# Mutating a minibinder against cyclic pyranopterin monophosphate synthase

A single phenylalanine is the only aromatic residue in the site studied on cyclic pyranopterin monophosphate synthase, a bacterial enzyme of molybdenum cofactor biosynthesis. Its neighbours are mostly aliphatic or basic.

Target sequence: MELTHLDGEGQAFMVDVGGKEMTERVAVAAALVKMKPETLELILAGNIKKGDVFASARIAGIMAAKRTPDLIPLCHPIPLTSAAVEVKPQKPDAVEIIVTVKCRYTTGVEMEALTAASVAALTIYDMCKAVDRGMEITCLRLLSKSGGRSGEYHRTETE

Starting minibinder, 93 residues: GKKYRKFSEEEVLKELFTKEQQKEFKKRIKKGEKTGKISEKTLKFLNNKLKGLEFAFIKVKQNFPNDPEFISYVEGLIKGLKKLIKKVKKIKN

The two are predicted to dock like this:
């Protein structure tokens, strides 16, 4: 009796653990902070008393990406190879945050990207709240992911 | 390790300034080089960025003591910004 079918299924499972293989995983997330045009002008001029809004949001986002398993209970620690936080003015009345997180690992980094975007946005709010309590953090969403077994995802802009 | 990442002036600007801020900063520097004076507003802008980075560096060291790349990244930005501030202060001579 040959057990190669059972071993073949086990071996095929081991070969088919491509979703479990160490692969490059990339996720991109975004958020938007809506604000008064005057608030955006203060940020761009560097006239926010708590310090530099964009650098602070960038560093806070990186910290949050690295702390995601401490915040999202079902997320496991993932050794990130890259966490990039871009903070872009969107005139006349918003700041857009775009976060790209990368790892080589067996699971994706979508939650790391989303958490980083969230905390970067919260940092902008915290630094600017004295001049604009009405700011709105909105449009937190995954823009794309790649790597892993479930394939790629790319958000379509259908507006 | 113990080494910090070294940032060129252009890299510091890209990491710490929006494109709009980079344009305004470069305009102010060009005007200052012509007049021999740089505004107190420009120096305050740079010093506020440094203060924020220094506070962030304390937090990064406390919360990520075993992440030398992250520590090196923030420390390198601080060192690069300090170098930029020194350069800008020389315009006032």
């Amino acid at each position: 009796m040959e057990l190669t079918h059972l071993d073949g299924e086990g071996q095929a499972f081991m070969v088919d653990v491509g979703g479990k293989e160490m692969t490059e995983r990339v996720a991109v997330a975004a958020a938007l902070v809506k604000m008064k045009p005057e608030t955006l002008e203060l940020i761009l001029a560097g006239n926010i008393k708590k310090g530099d809004v964009f650098a602070s949001a960038r560093i806070a986002g990186i910290m949050a990406a690295k702390r995601t398993p401490d915040l999202i209970p079902l997320c496991h620690p993932i050794p990130l190879t890259s966490a990039a936080v871009e903070v872009k003015p969107q005139k006349p009345d918003a700041v857009e945050i775009i976060v790209t997180v990368k790892c080589r690992y067996t699971t994706g980094v979508e939650m790391e990207a989303l958490t980083a975007a969230s905390v970067a946005a919260l940092t902008i709010y915290d630094m600017c709240k004295a001049v604009d309590r009405g700011m709105e953090i909105t449009c937190l969403r995954l823009l794309s992911k790649s790597g892993g077994r479930s394939g790629e995802y790319h958000r379509t802009e259908t507006e | 390790g113990k080494k910090y990442r070294k940032f060129s002036e252009e890299e510091v600007l890209k990491e710490l300034f929006t494109k709009e801020q980079q344009k305004e900063f470069k305009k102010r520097i060009k005007k200052g080089e012509k007049t021999g004076k740089i505004s107190e507003k420009t120096l305050k802008f740079l010093n506020n960025k440094l203060k924020g980075l220094e506070f962030a560096f304390i937090k990064v060291k406390q919360n990520f003591p075993n992440d030398p790349e992250f520590i090196s990244y923030v420390e390198g930005l601080i060192k690069g910004l300090k170098k930029l501030i020194k350069k800008v202060k020389k315009i006032k001579n």

All structures and outcomes were computed rather than measured, each effect coming from a comparison of predicted interfaces. Every round mutated the working design, the best binder up to that point.

## Round 1: Glu20Asp/Phe45Ser/Phe64Val

The binder's Glu20 grazed the target's Leu44, Pro89 and Lys91, Phe45 rested on target Ala45 and Gly46, and Phe64 lay against target Met63, Lys66 and Arg67. The triple mutant scored far below the starting design and could not be placed reliably. Lost aromatic packing was a plausible cause, although no single mutation could be blamed.

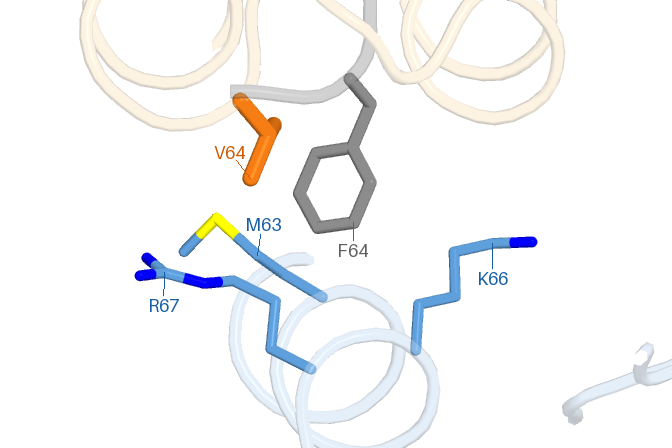
Phe64Val, with the old side chain in gray, the new one in orange, and target Met63, Lys66 and Arg67 in blue. Each close-up shows one of several predicted models, with close polar atoms joined by dashes; the description keeps to bonds found in a majority of the models.

## Round 2: Lys51Leu

Lys51, in the binder's third helix, had no lasting contact with the target. Substituting leucine left the modelled interaction essentially unchanged. It found no partner either and was not kept.

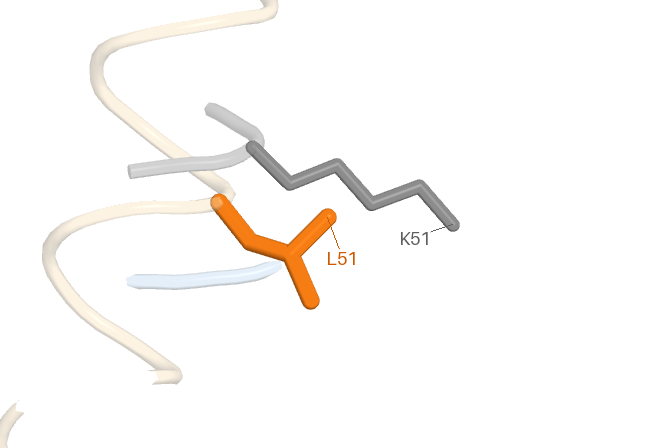
Lys51Leu, with no target residue near enough to draw.

## Round 3: Leu16Arg

Leu16, in the binder's first helix, brushed target Asp52 and Ala55. Arginine was predicted to weaken binding greatly. No dependable pose emerged, perhaps because a long, charged side chain disturbed local packing.

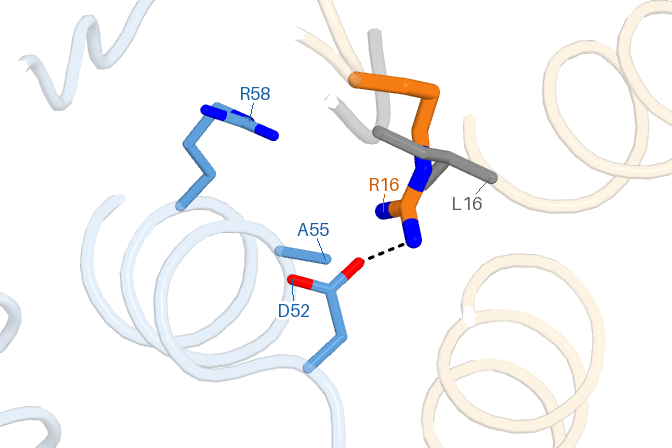
Leu16Arg beside target Asp52, Ala55 and Arg58.

## Round 4: Phe64Glu

The binder's loop residue Phe64, which covered target Met63, Lys66 and Arg67, was now mutated alone. The modelled interaction became much weaker, and the pose uncertain. Despite their positive charges, the lysine and arginine probably offered their hydrocarbon stems, forming with methionine a surface better suited to a ring than a carboxylate.

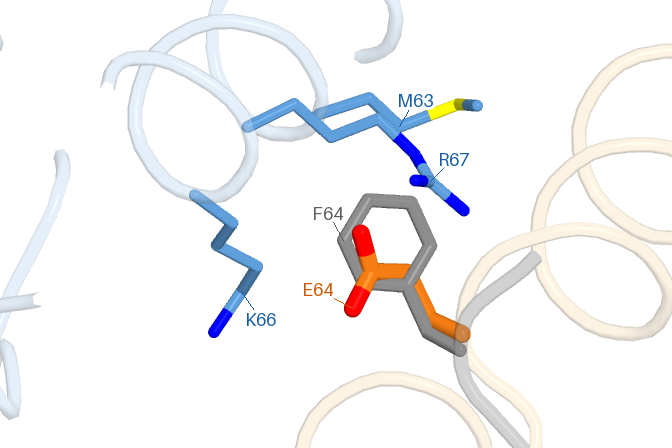
Phe64Glu with target Met63, Lys66 and Arg67.

## Round 5: Glu20Gln

Glu20, in the binder's second helix, lay at the fringe of target Leu44, Pro89 and Lys91. Glutamine scored about level with the working design and was not retained. It only grazed Lys91, suggesting that the negative charge was dispensable.

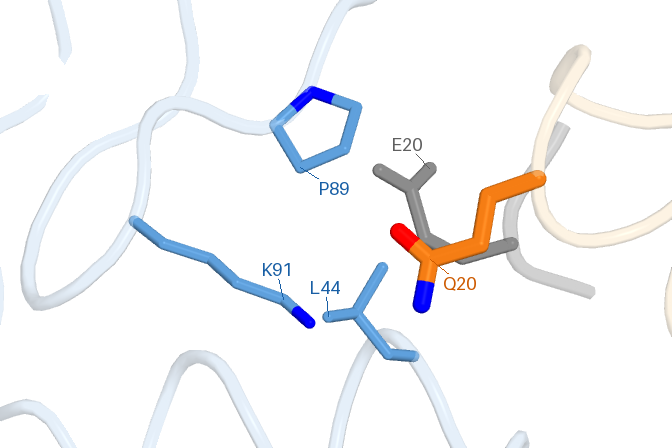
Glu20Gln near target Leu44, Pro89 and Lys91.

## Round 6: Thr18Ser/Phe45Leu/Ala56Gly

The binder's loop residue Thr18 leaned on target Phe54 and Pro89, while in its third helix Phe45 met target Ala45 and Gly46, and Ala56 met target Ile59. Shrinking all three made little difference to predicted binding, and the working design stood.

Ser18 lost steady contact, Leu45 kept Ala45, and Gly56 hardly reached Ile59. Two gains may have compensated: binder Lys44 hydrogen-bonded to target Asn47, and binder Asn63 settled against target Met63.

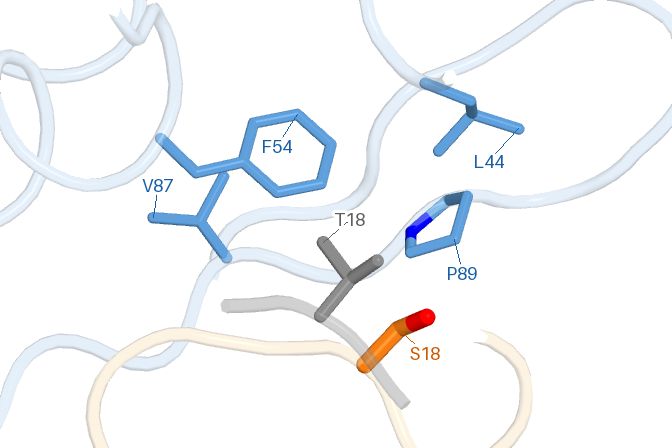
Thr18Ser among target Leu44, Phe54, Val87 and Pro89.

## Round 7: Phe70Ile

Phe70, in the binder's fourth helix, sat against target Ile62, Met63 and Lys66. The isoleucine variant scored below the working design and lacked a reliable pose. A smaller, branched side chain probably could not span this patch.

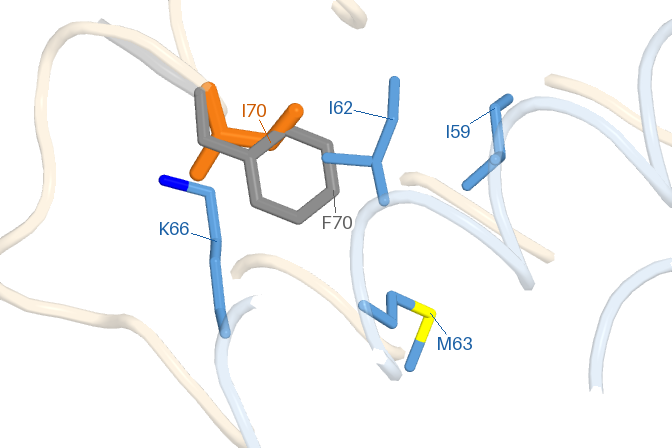
Phe70Ile laid onto the earlier design's pose, with target Ile59, Ile62, Met63 and Lys66.

## Round 8: Phe45Val

Valine replaced the binder ring lying over target Ala45 and Gly46. Predicted binding hardly moved, and phenylalanine stayed. Val45 only skimmed Ala45, so the ring's broader contact appeared to add little.

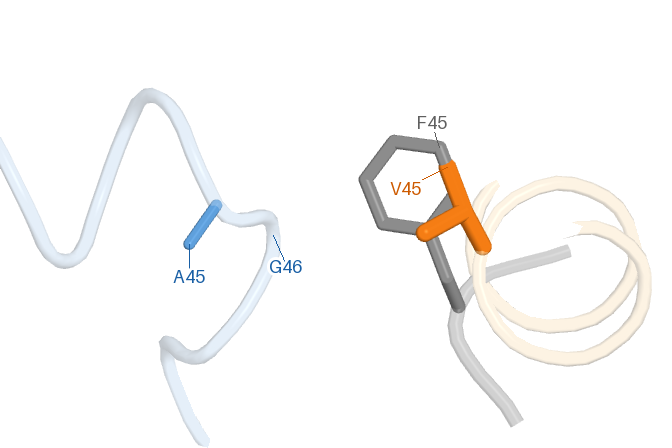
Phe45Val beside target Ala45 and Gly46.

## Round 9: Gln21Leu/Leu53Met/Asn63Asp

In the binder, Gln21 hydrogen-bonded to the backbone of target Leu44, Leu53 brushed target Ala55 and Ile59, and Asn63 bonded to target Arg67 through backbone and side chain. Together the mutations weakened the modelled interaction. The pose was unresolved; leucine's inability to replace the glutamine's hydrogen bond was one possible contributor.

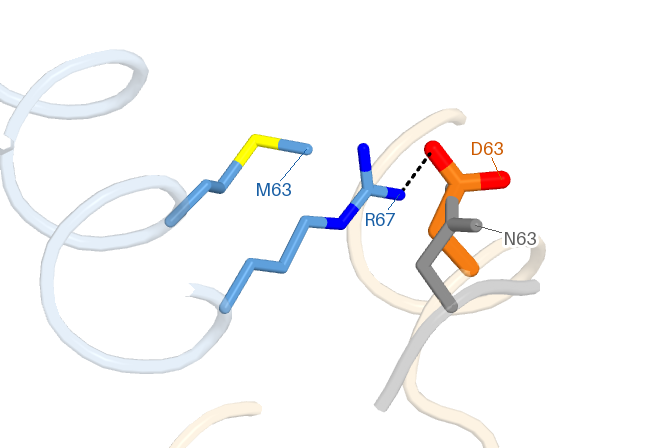
Asn63Asp with target Met63 and Arg67.

## Round 10: Phe45Glu

The binder's Phe45, over target Ala45 and Gly46, was next exchanged for glutamate. This was predicted to weaken binding, and no trustworthy pose was found. Since leucine and valine had been tolerated, a charge on this nonpolar spot was a likelier cause than loss of the ring.

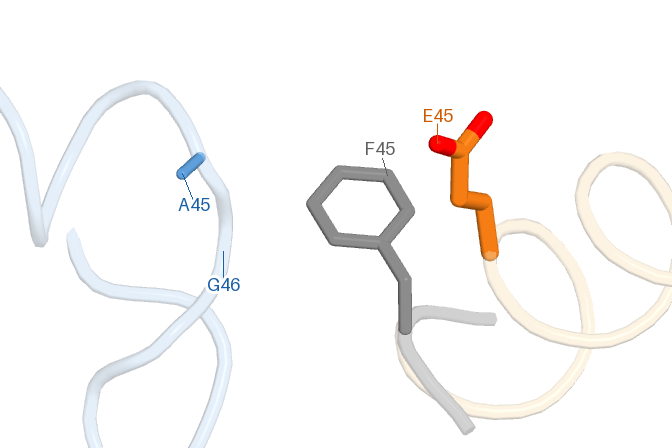
Phe45Glu beside target Ala45 and Gly46.

## Round 11: Glu15Asp/Gln21Arg/Asp67Arg

Three polar links were involved: the backbone hydrogen bond from binder Glu15 to target Arg58, the bond from Gln21 to target Leu44, and the salt bridge from Asp67 to target Lys66. The variant scored far below the working design, with no credible placement. Two added arginines may have been repelled by this basic site.

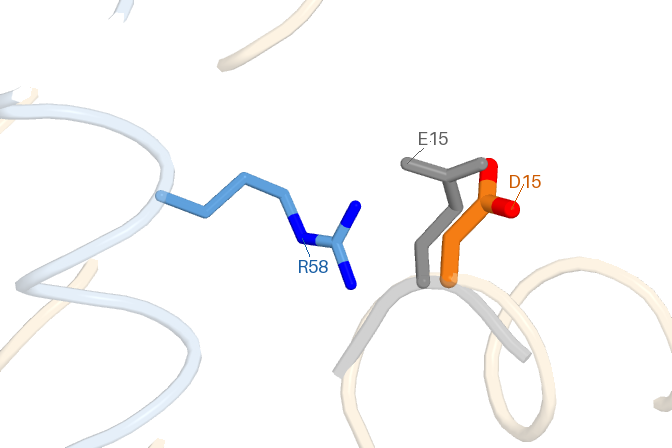
Glu15Asp laid onto the earlier design's pose, with target Arg58.

## Round 12: Thr18Val

Binder Thr18, against target Phe54 and Pro89, had its hydroxyl replaced by a methyl group. The modelled interaction grew stronger, and this became the working design.

Valine kept both contacts, probably matching these nonpolar rings better at nearly the same size. Binder Gln21 gained packing with target Phe54, and binder Asn63 with target Arg67, while binder Val60 lost its contact with target Met63.

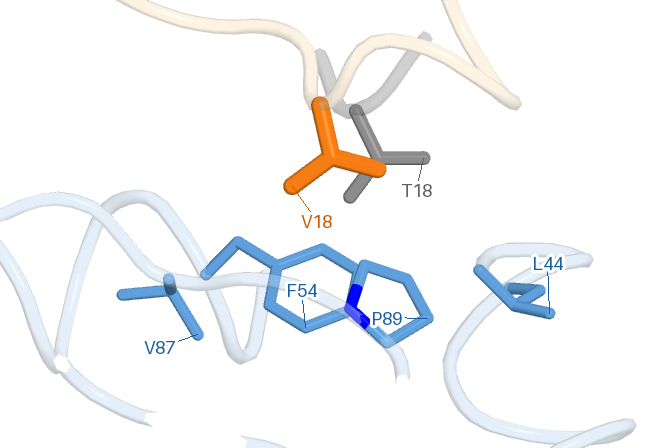
Thr18Val among target Leu44, Phe54, Val87 and Pro89.

## Round 13: Leu16Ser/Val18Met/Asp67Leu

Binder Leu16 grazed target Asp52 and Ala55, Val18 rested on target Phe54 and Pro89, and Asp67 paired with target Lys66. The combination was predicted to weaken binding sharply.

Some contacts were nevertheless added: Met18 also reached target Ile43, and binder Glu15 and Tyr73 made new polar links to target Arg58. Ser16 stayed marginal, and Leu67 merely lay against Lys66. Losing that salt bridge, and the packing newly gained by Gln21 and Asn63, may have outweighed the additions.

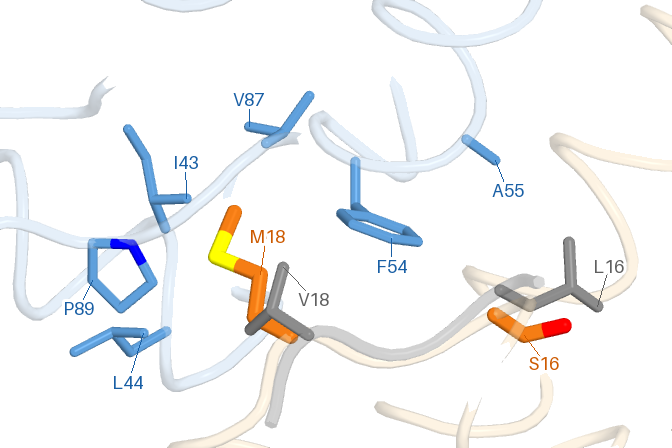
Val18Met and Leu16Ser with target Ile43, Phe54, Ala55 and Pro89.

## Round 14: Val18Ala/Glu20Asp/Phe45Asp

Binder Val18 touched target Phe54 and Pro89, Glu20 now leaned on that proline, and Phe45 covered target Ala45 and Gly46. The mutant scored far below the working design.

The pose shifted: Ala18 kept only Phe54, Asp20 lost contact, Asp45 scarcely reached Ala45, and binder Gln21 lost its hydrogen bond. Reduced packing and another acid at position 45 were both plausible causes.

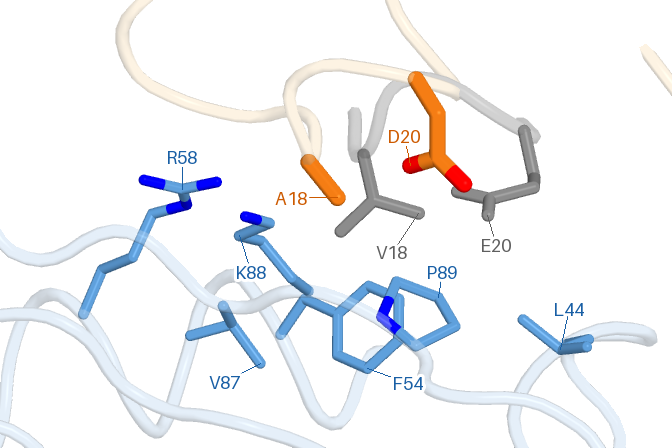
Val18Ala and Glu20Asp with target Leu44, Phe54, Arg58 and Pro89.

## Round 15: Glu15Gln/Gln21Arg/Lys49Tyr

Binder Glu15 bonded to target Arg58, Gln21 engaged target Leu44 and Phe54, and binder Lys49 formed a salt bridge with target Asp52. The modelled interaction became far weaker.

The hydrogen bonds at positions 15 and 21 survived, but Arg21 lost the Phe54 contact. Tyr49 lay against target Asp52 and Ala55 without pairing charges, a loss that may explain part of the decline.

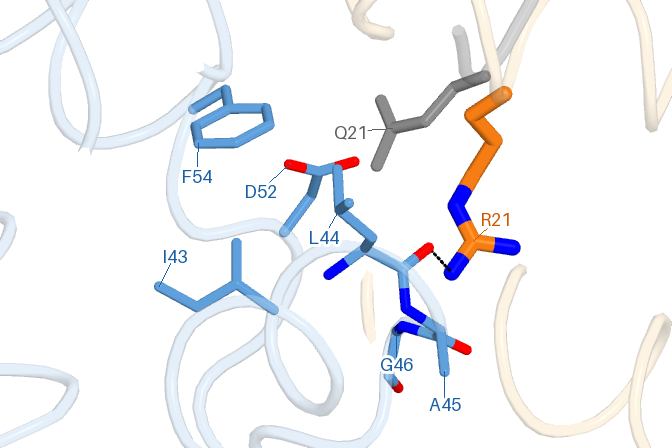
Gln21Arg near target Leu44, Asp52 and Phe54.

## Round 16: Glu20Lys

This mutation reversed the charge of the binder residue leaning on target Pro89. It scored below the working design. Lys20 lay near target Lys91, and binder Gln21 lost its bond to target Leu44, although binder Val60 regained target Met63. Because neutral glutamine had been tolerated, repulsion between the lysines seemed the likeliest reason.

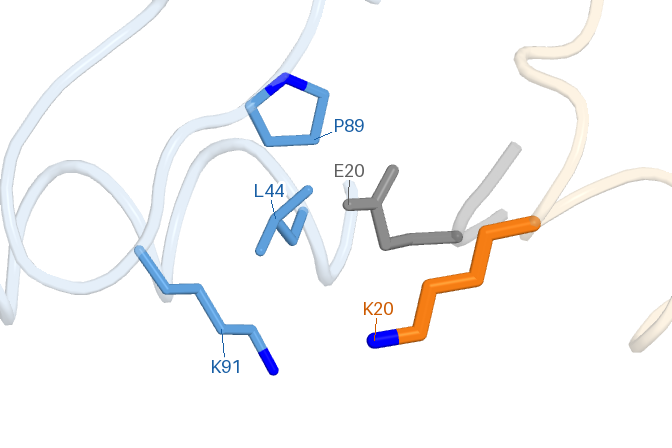
Glu20Lys near target Leu44, Pro89 and Lys91.

## Round 17: Ile29Val/Lys51Leu/Phe55Asn

None of these residues, in the binder's second and third helices, touched the target consistently. The mutations were predicted to strengthen binding, and all three were carried forward.

Leu51 brushed the target's loop from Lys49 to Gly51, and Asn55 its Lys50. Binder Asn48 now met target Gly51 and hydrogen-bonded to the backbones of target Ile48 and Asp52, while binder Asn63 lost packing and a hydrogen bond with target Arg67. The third helix may have seated better against the loop. No mutation could be credited individually, and Lys51Leu alone had earlier been neutral.

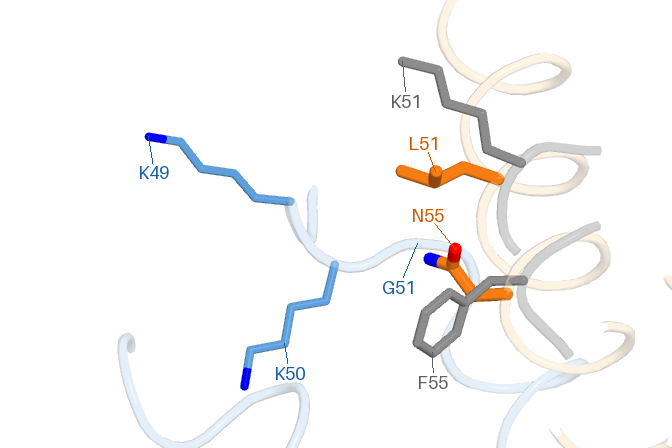
Lys51Leu and Phe55Asn beside target Lys49, Lys50 and Gly51.

## Round 18: Leu13Ile

Leu13, in the binder's first helix, had no regular partner on the target. The isoleucine variant scored above the working design and replaced it. Isoleucine had no partner either, so the contacts did not explain the gain.

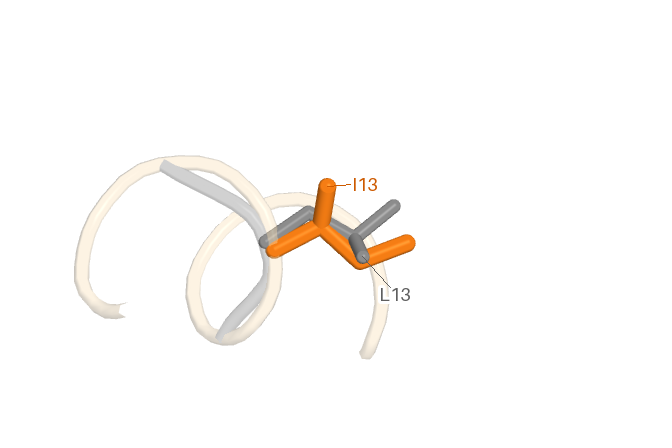
Leu13Ile, with no target residue near enough to draw.

## The resulting design: Leu13Ile/Thr18Val/Ile29Val/Lys51Leu/Phe55Asn

The best design came from round 18. It scored far above the start, with a confidently predicted interface.

Final sequence: GKKYRKFSEEEVIKELFVKEQQKEFKKRVKKGEKTGKISEKTLKFLNNKLLGLENAFIKVKQNFPNDPEFISYVEGLIKGLKKLIKKVKKIKN

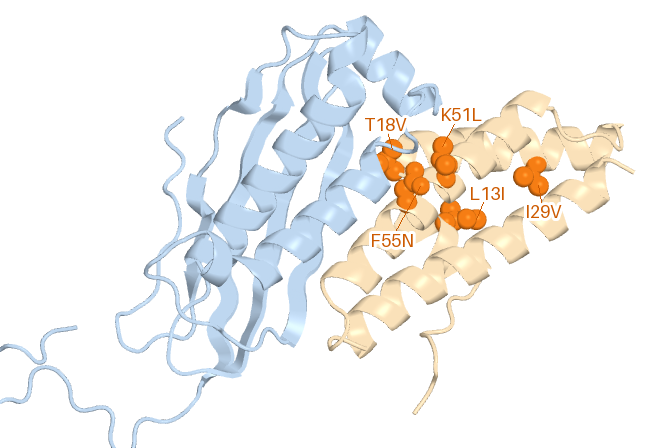
The final complex, with the target in pale blue, the binder in pale orange and the mutated side chains as orange spheres.

The predictions favored aromatic rings at binder positions 64 and 70, over the target's Met63 and Lys66, and a compact nonpolar valine at 18, against its Phe54 and Pro89. Position 45 accepted several nonpolar side chains. The favored design also held polar links from binder Glu15 to target Arg58, Gln21 to Leu44, Asn48 to the loop backbone, Lys49 to Asp52, and Asp67 to Lys66, although none was tested alone.

The predictions disfavored acids at binder positions 45 and 64, arginine at 16, lysine at 20 and isoleucine at 70. Overall, they favored keeping the target's nonpolar patches covered by nonpolar side chains, even where basic residues bordered them.